Student: The target is a HAD family hydrolase: MGAGTGRAQATRSSAPPGPLAETMVMFAWNGTIVVDADRARAALNLVLARRGLPCLGEAEFAMRFRLPLAELFERLGLAEDDRAGAEEEWMAELSEVRAHLREGAVECLGALRGGGAWLGVVSGSSPAAVRFDQRSLAVPPVWNSIDAAVSDTYGMLLRHRPIRPLAFFVGDSPDDIRSASAAGYTPVGVAAAVPDEHPDCEALRSAGAAHVIRSLDELLAIVA

The starting binder is: RKVRIFDPDGKLLFEFDLDDGEPTEEDAKKFQKLWDKFFNYFFGDDDDFDLGDYKFDDDDDDGDDDFSNEDIFNLLLKIKLAINKWLRNQ

The predicted pose of the binder on its target:
Amino acid sequence: MGAGTGRAQATRSSAPPGPLAETMVMFAWNGTIVVDADRARAALNLVLARRGLPCLGEAEFAMRFRLPLAELFERLGLAEDDRAGAEEEWMAELSEVRAHLREGAVECLGALRGGGAWLGVVSGSSPAAVRFDQRSLAVPPVWNSIDAAVSDTYGMLLRHRPIRPLAFFVGDSPDDIRSASAAGYTPVGVAAAVPDEHPDCEALRSAGAAHVIRSLDELLAIVA
Amino acid sequence: RKVRIFDPDGKLLFEFDLDDGEPTEEDAKKFQKLWDKFFNYFFGDDDDFDLGDYKFDDDDDDGDDDFSNEDIFNLLLKIKLAINKWLRNQ
Repeated sequence: MGAGTGRAQATRSSAPPGPLAETMVMFAWNGTIVVDADRARAALNLVLARRGLPCLGEAEFAMRFRLPLAELFERLGLAEDDRAGAEEEWMAELSEVRAHLREGAVECLGALRGGGAWLGVVSGSSPAAVRFDQRSLAVPPVWNSIDAAVSDTYGMLLRHRPIRPLAFFVGDSPDDIRSASAAGYTPVGVAAAVPDEHPDCEALRSAGAAHVIRSLDELLAIVA
Repeated sequence: RKVRIFDPDGKLLFEFDLDDGEPTEEDAKKFQKLWDKFFNYFFGDDDDFDLGDYKFDDDDDDGDDDFSNEDIFNLLLKIKLAINKWLRNQ
């Protein structure tokens, strides 16, 4: 009897696998999924610069950025009576900065997930900044893994590589393309809408990109 | 310019005049609870909160269904900053 309809059989995954069931795709974040991104860091750096304090690069931001900002501002040397005002300035600057999803992102991610692909993010930015981008830009909840604050992209990509036999990496950075190639991924470069001869496209190809795309919907034909 | 926030059942949760509002302490407390919930949605890490269940209305004559998540965040932030400014001046 235990073959009650949908009880044992459904829970034992009797459904056929999707067309991308053997596929994984790892994405970079800033410059790949999100254009004009890293608003949390940009806004913070404006607040710091007004106070004559050094701006934070991506790695330092990823390591040090936490909410509430009062603790960060204390460590950066802001006077106690300035910290609340600095946080308000940060919020005000954050509201003035807009970011955009790369063309085709929502459709691409939805189709990849619907096809059964394993999807991941690797980013040097802080986890909270990545979450803010996801939520504020309404990125679909498709991720099997979000790896933020990554300082060793090659090591992170290599760690995930065994998950599926067909592996793609999508990124806009030649260094990340080299890391992905070395970790055994098929690298896909993402470039702005420029001629194929543009130096950015050549840099991606020279780094080992097997494809260079301008819109994320182009990825669907590549992984099919 | 009046802004209204409704829960998933259509109940009015909060109303504020961005131009001329003078919030009561009760208004500030009520908004703080909403702010904490939405802020944790945007920046927090373990939340199955669904922003799309809430409705936002402001007094522009065209104001159905055009609010992106970015617009919602920015609107909430404007309210937060207006209330903070008022509280500081008390």

Tutor: Every effect we discuss is judged from a predicted complex, so structures and outcomes alike are computed, not measured.

Student: The first candidate makes the substitutions F39->W, F43->Y and L81->M in the binder. On the target, F39 touches L67, F43 packs against L67, W90 and F132 with a backbone hydrogen bond to R131, and L81 rests on E88, M91 and A92. Is my colleague right to expect weaker binding?

Tutor: Yes, the prediction agrees. W39 reaches more of the target, but Y43 trades L67, W90 and R131 for A40, F65 and A128, and M81 keeps only M91. Several hydrogen bonds elsewhere also vanish. The larger aromatics may shift the fit, though no single substitution can be blamed.

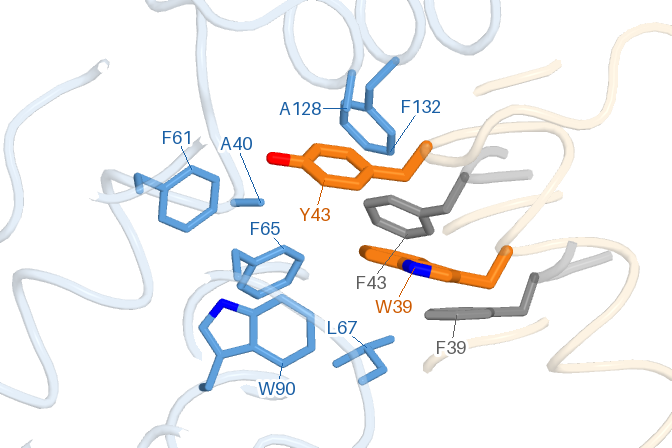
F43->Y and F39->W near target L67, W90 and F132, with old side chains gray, new ones orange and target residues blue. Throughout, dashed lines are the polar contacts of just the one model drawn; only those that persist from model to model count as bonds in the text.

Student: We return to the start, then. The binder's loop residue G44 makes backbone hydrogen bonds to target R131 and R135, its D71 forms a salt bridge with target R98, and its L81 sits as before. Does binding survive G44->W, D71->W and L81->Y intact?

Tutor: No, predicted binding weakens sharply, and no reliable complex emerges. Glycine allows backbone turns that tryptophan resists, which may matter, but the lost charge or added bulk could also be responsible.

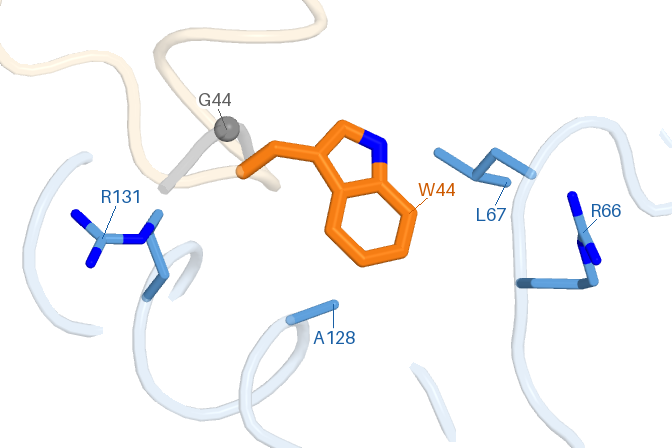
G44->W beside target R66, L67, A128 and R131.

Student: In the binder's first helix, F42 lies against target F132, R135 and S136, with a backbone-to-backbone hydrogen bond to F132. Is F42->L an improvement?

Tutor: No, it is predicted to be a large step backward, leaving the binder's placement uncertain. This substitution stands alone and leucine is still hydrophobic, so I infer that the site needs the size or flat face of the ring.

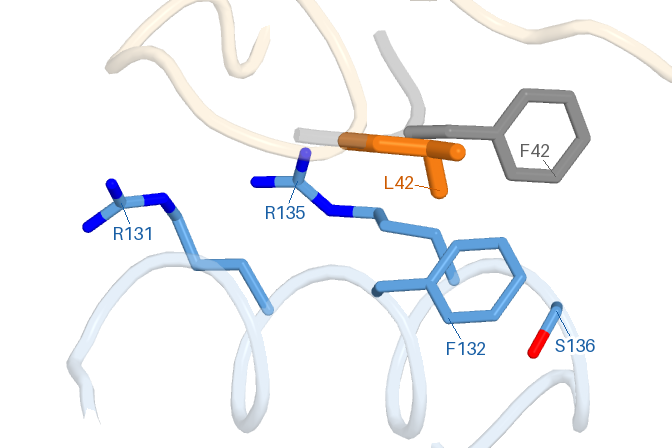
F42->L laid onto the earlier design's pose, with target F132, R135 and S136.

Student: In the second helix, N69 hydrogen-bonds to the target's R135 backbone, and N74 touches its S95. E70 forms salt bridges with target R39 and R98 and hydrogen bonds with the backbones of A99 and S136. Would N69->L, E70->R and N74->F compromise the hold?

Tutor: Yes, severely, in the prediction, and no trustworthy arrangement remains. Leucine has no side-chain hydrogen bond to offer, and R70 would face two target arginines. Either is a plausible cause, and F74 may contribute.

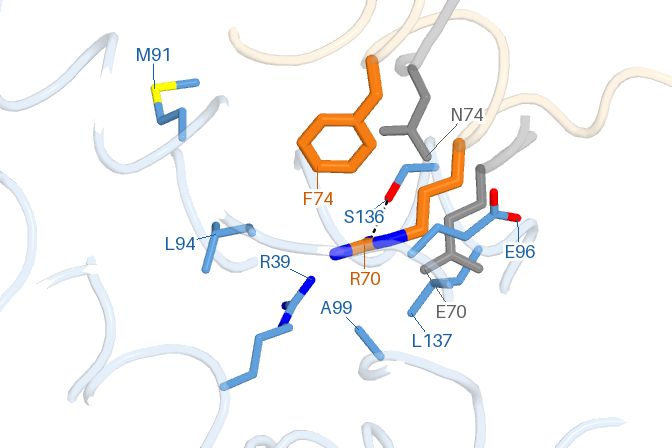
E70->R and N74->F with target R39, L94, A99 and S136.

Student: Next come F43->P, N74->L and L81->F, at binder positions touching the target's patch around W90, its S95 and its M91, respectively. Is this candidate a stronger binder or a weaker one?

Tutor: A much weaker one, as modelled, with no dependable pose. Proline removes the ring and could distort the helix end, although the other substitutions cloud that explanation.

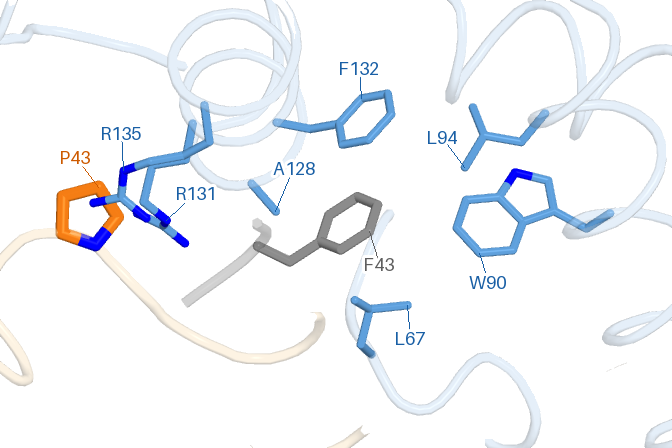
F43->P laid onto the earlier design's pose, with target L67, W90, R131 and F132.

Student: The binder's E70 pairs with target R39 and R98 and bonds to A99 and S136. Does E70->Q alone improve binding?

Tutor: Yes, predicted binding improves greatly, making this the running best. Q70 gives up both salt bridges but hydrogen-bonds to R39, still packs on R98 and keeps the bonds to A99 and S136. The binder's K78 also gains contact with target S95. A neutral amide may be easier to bury beside the target backbone, but the contacts do not explain so large a gain.

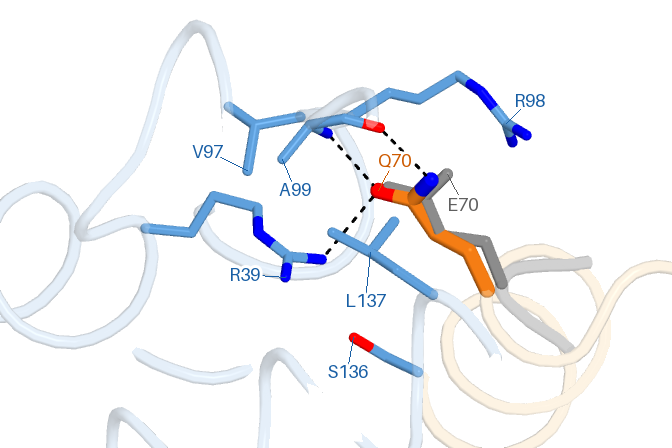
E70->Q among target R39, R98, A99 and S136.

Student: Keeping Q70, we add Y41->W, F42->R and L77->F. On the target, Y41 leans on R135 and makes a backbone hydrogen bond to it, F42 covers F132, R135 and S136, and L77 touches M91, L94 and S95. My colleague expects poorer binding than the running best. Do you agree?

Tutor: Yes, far poorer by prediction, and the binder finds no convincing position. I suspect F42->R most, since it removes the ring again and would put a positive charge beside target R135, but it is not isolated here.

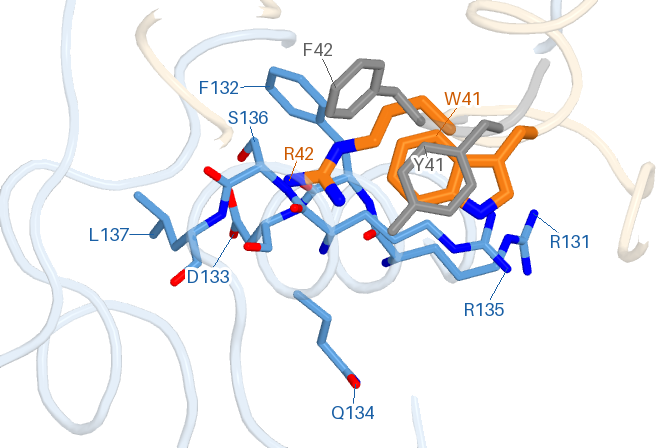
F42->R and Y41->W laid onto the earlier design's pose, with target R131, F132, R135 and S136.

Student: The binder's D46, in the loop, only grazes target R135. Its N74 touches target S95 and bonds to the V97 backbone, while its L77 meets target M91, L94 and S95. Does binding survive D46->E, N74->I and L77->V?

Tutor: Yes, and it is predicted to improve, so all three join Q70 in the running best. E46 makes a backbone hydrogen bond to R135, I74 packs on S95 and R98, and V77 keeps M91 and S95 while releasing L94. The contact from binder K78 disappears. Compact hydrophobic side chains may suit this face, but the credit belongs to the set.

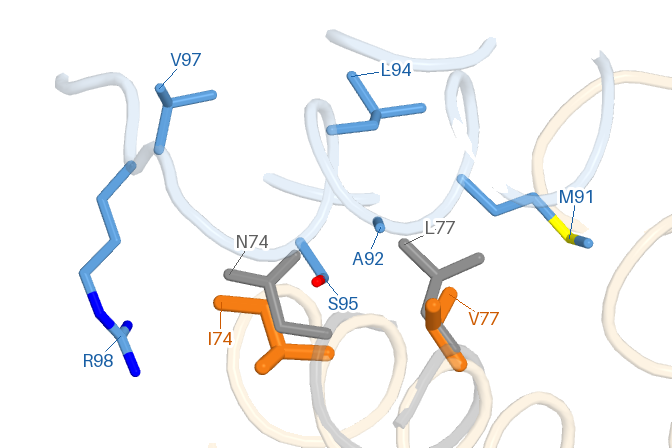
L77->V and N74->I against target M91, L94, S95 and R98.

Student: The binder's Y41 still packs on target R135 and bonds to it through the backbone. Is Y41->W by itself an improvement over the running best?

Tutor: No, it is predicted to be on par, so tyrosine stays. W41 keeps both interactions, although the binder's D47 loses a salt bridge to R135. Either ring seems able to lie against that arginine.

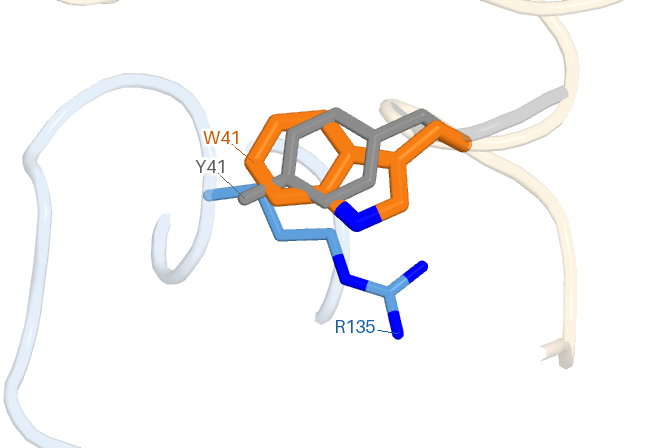
Y41->W beside target R135.

Student: P8 sits in a binder loop without lasting target contact. Would P8->K compromise the hold?

Tutor: Unlikely; the predicted hold stays about the same, and P8 is retained. Lysine makes no consistent contact either, presumably because the position is away from the interface.

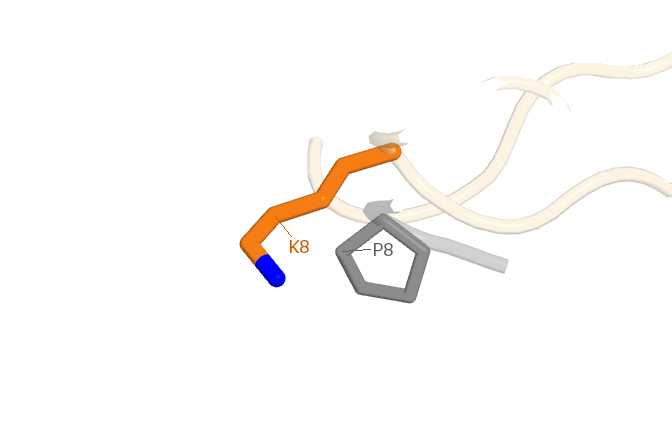
P8->K, with no target residue close enough to draw.

Student: The binder's F43 now nestles among target L67, W90, L94, A128 and F132. Its E46 bonds to target R135, and its D71 pairs with target R98. Do F43->I, E46->T and D71->E give a stronger binder or a weaker one?

Tutor: A far weaker one, in the prediction. I43 picks up F65 but loses W90, L94 and A128. T46 scarcely reaches R135, E71 loses the salt bridge, and the binder's G44 no longer bonds to R135. An underfilled pocket and lost polar contacts may both contribute.

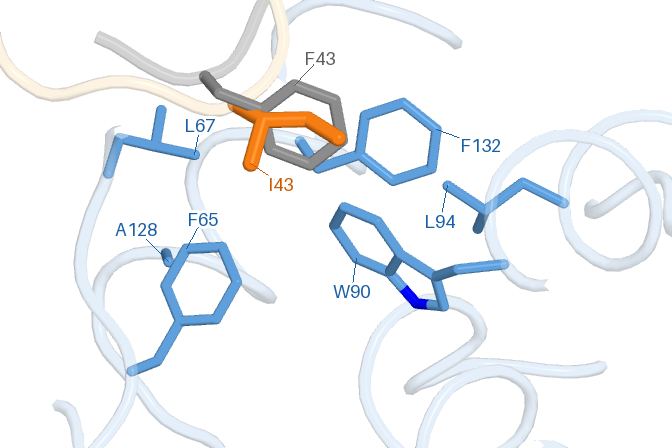
F43->I among target F65, L67, W90, L94, A128 and F132.

Student: The binder's D45 just brushes target R131 and R135. Does D45->E improve binding?

Tutor: No, it is roughly neutral as computed, and is not kept. E45 is just as marginal, so the extra length apparently buys nothing.

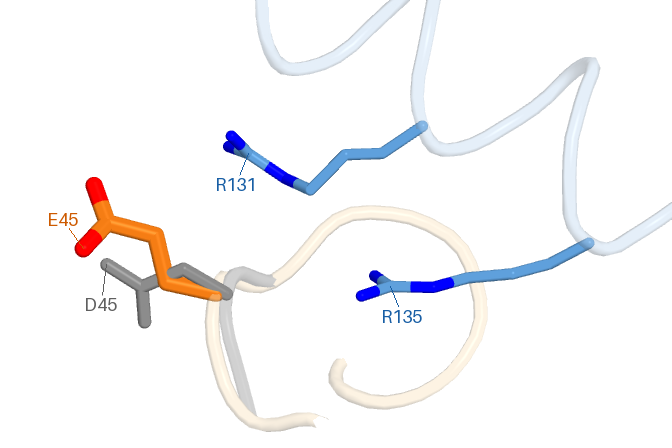
D45->E near target R131 and R135.

Student: Consider W35->F, Y41->W and G52->D. In the binder's first helix, W35 rests on target M91 and Y41 on target R135, while loop residue G52 has no regular target partner. My colleague thinks this candidate binds more poorly. Is that so?

Tutor: No, predicted binding is comparable, and the running best stands. F35 and W41 keep the same partners, D52 finds none, and the binder's D47 again loses its salt bridge. A smaller ring seems sufficient against M91, at least in this combination.

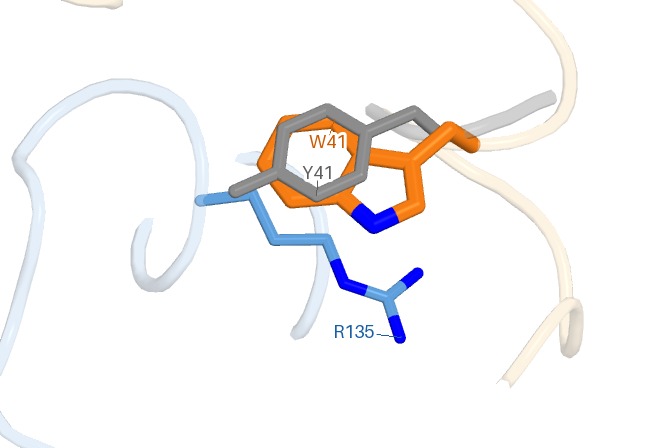
Y41->W next to target R135.

Student: On the target, F42 packs around F132, Q70 bonds to R39, A99 and S136, and V77 touches M91 and S95. Does binding survive F42->N, Q70->D and V77->Y?

Tutor: No, it is predicted to weaken drastically, with no credible pose to inspect. Asparagine lacks the ring, aspartate is shorter than glutamine and charged, and tyrosine may crowd the target helix. Their effects cannot be separated.

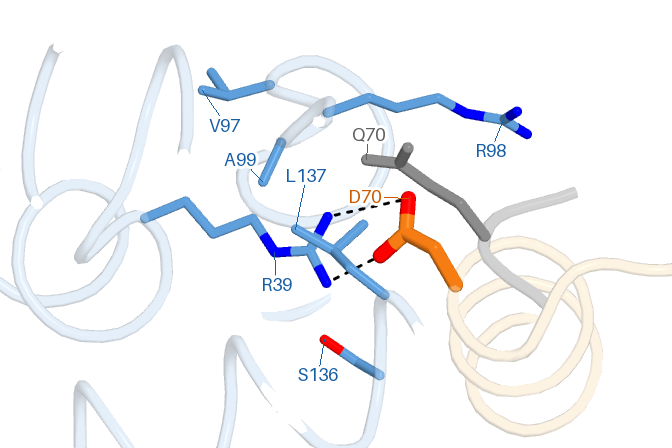
Q70->D with target R39, R98, A99 and S136.

Student: The binder's Y41 lies on target R135, its F73 on target L94 and F132, and its I74 on target S95 and R98. Are Y41->G, F73->H and I74->R an improvement?

Tutor: No, they are a large predicted step backward. G41 keeps the backbone bond but loses the packing, and H73 loses F132. R74 bonds to the S95 backbone but brings its positive charge close to R98. The binder's F42 also loses its backbone bond, and its D47 the salt bridge. Reduced packing and charge repulsion probably add up.

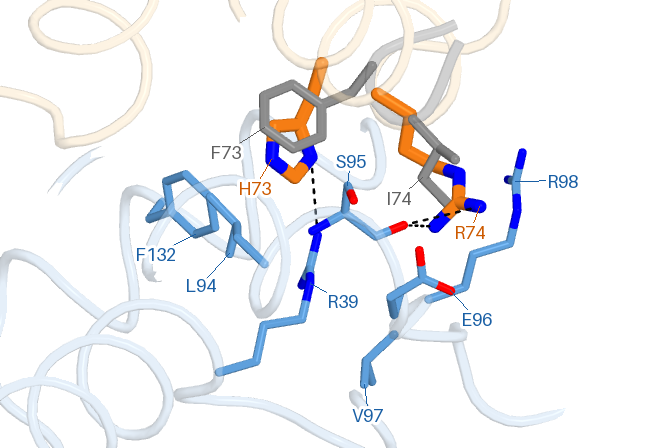
I74->R and F73->H near target L94, S95, R98 and F132.

Student: Which design is best overall?

Tutor: The one carrying D46->E, E70->Q, N74->I and L77->V, which has a confidently modelled interface and is predicted to bind far better than the start: RKVRIFDPDGKLLFEFDLDDGEPTEEDAKKFQKLWDKFFNYFFGDEDDFDLGDYKFDDDDDDGDDDFSNQDIFILLVKIKLAINKWLRNQ

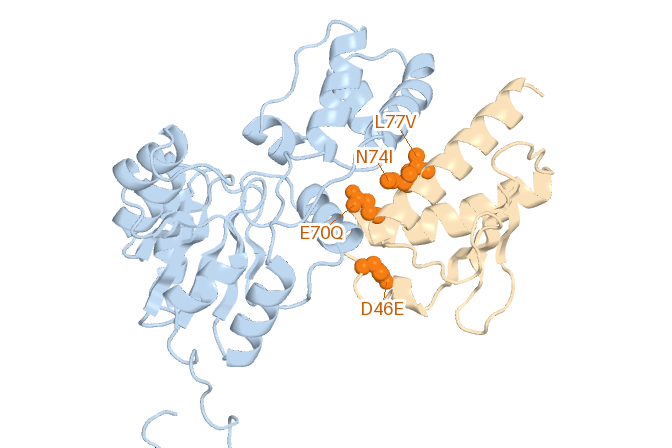
The final complex, with the target pale blue, the binder pale orange and side chains that differ from the start as orange spheres.

Student: What does this target want from a binder?

Tutor: The predictions favor phenylalanines at binder positions 42, 43 and 73, gathered around target F132, with F43 reaching L67 and W90. At binder position 70 they favor glutamine, a neutral hydrogen-bonding partner for target R39 and the nearby backbone. The evidence is most direct for 42 and 70, which are each changed alone.

Along the target helix bearing M91 and S95, they favor the binder's compact I74 and V77, as a set with E46. The best design also meets target R131 and R135 with backbone hydrogen bonds from the region around G44, and pairs its D71 with target R98. Binder positions 35 and 41 appear to accept more than one aromatic.

The predictions argue against losing the central rings and, less certainly, against bulk at binder positions 44 and 77 or positive charges facing the target's arginines.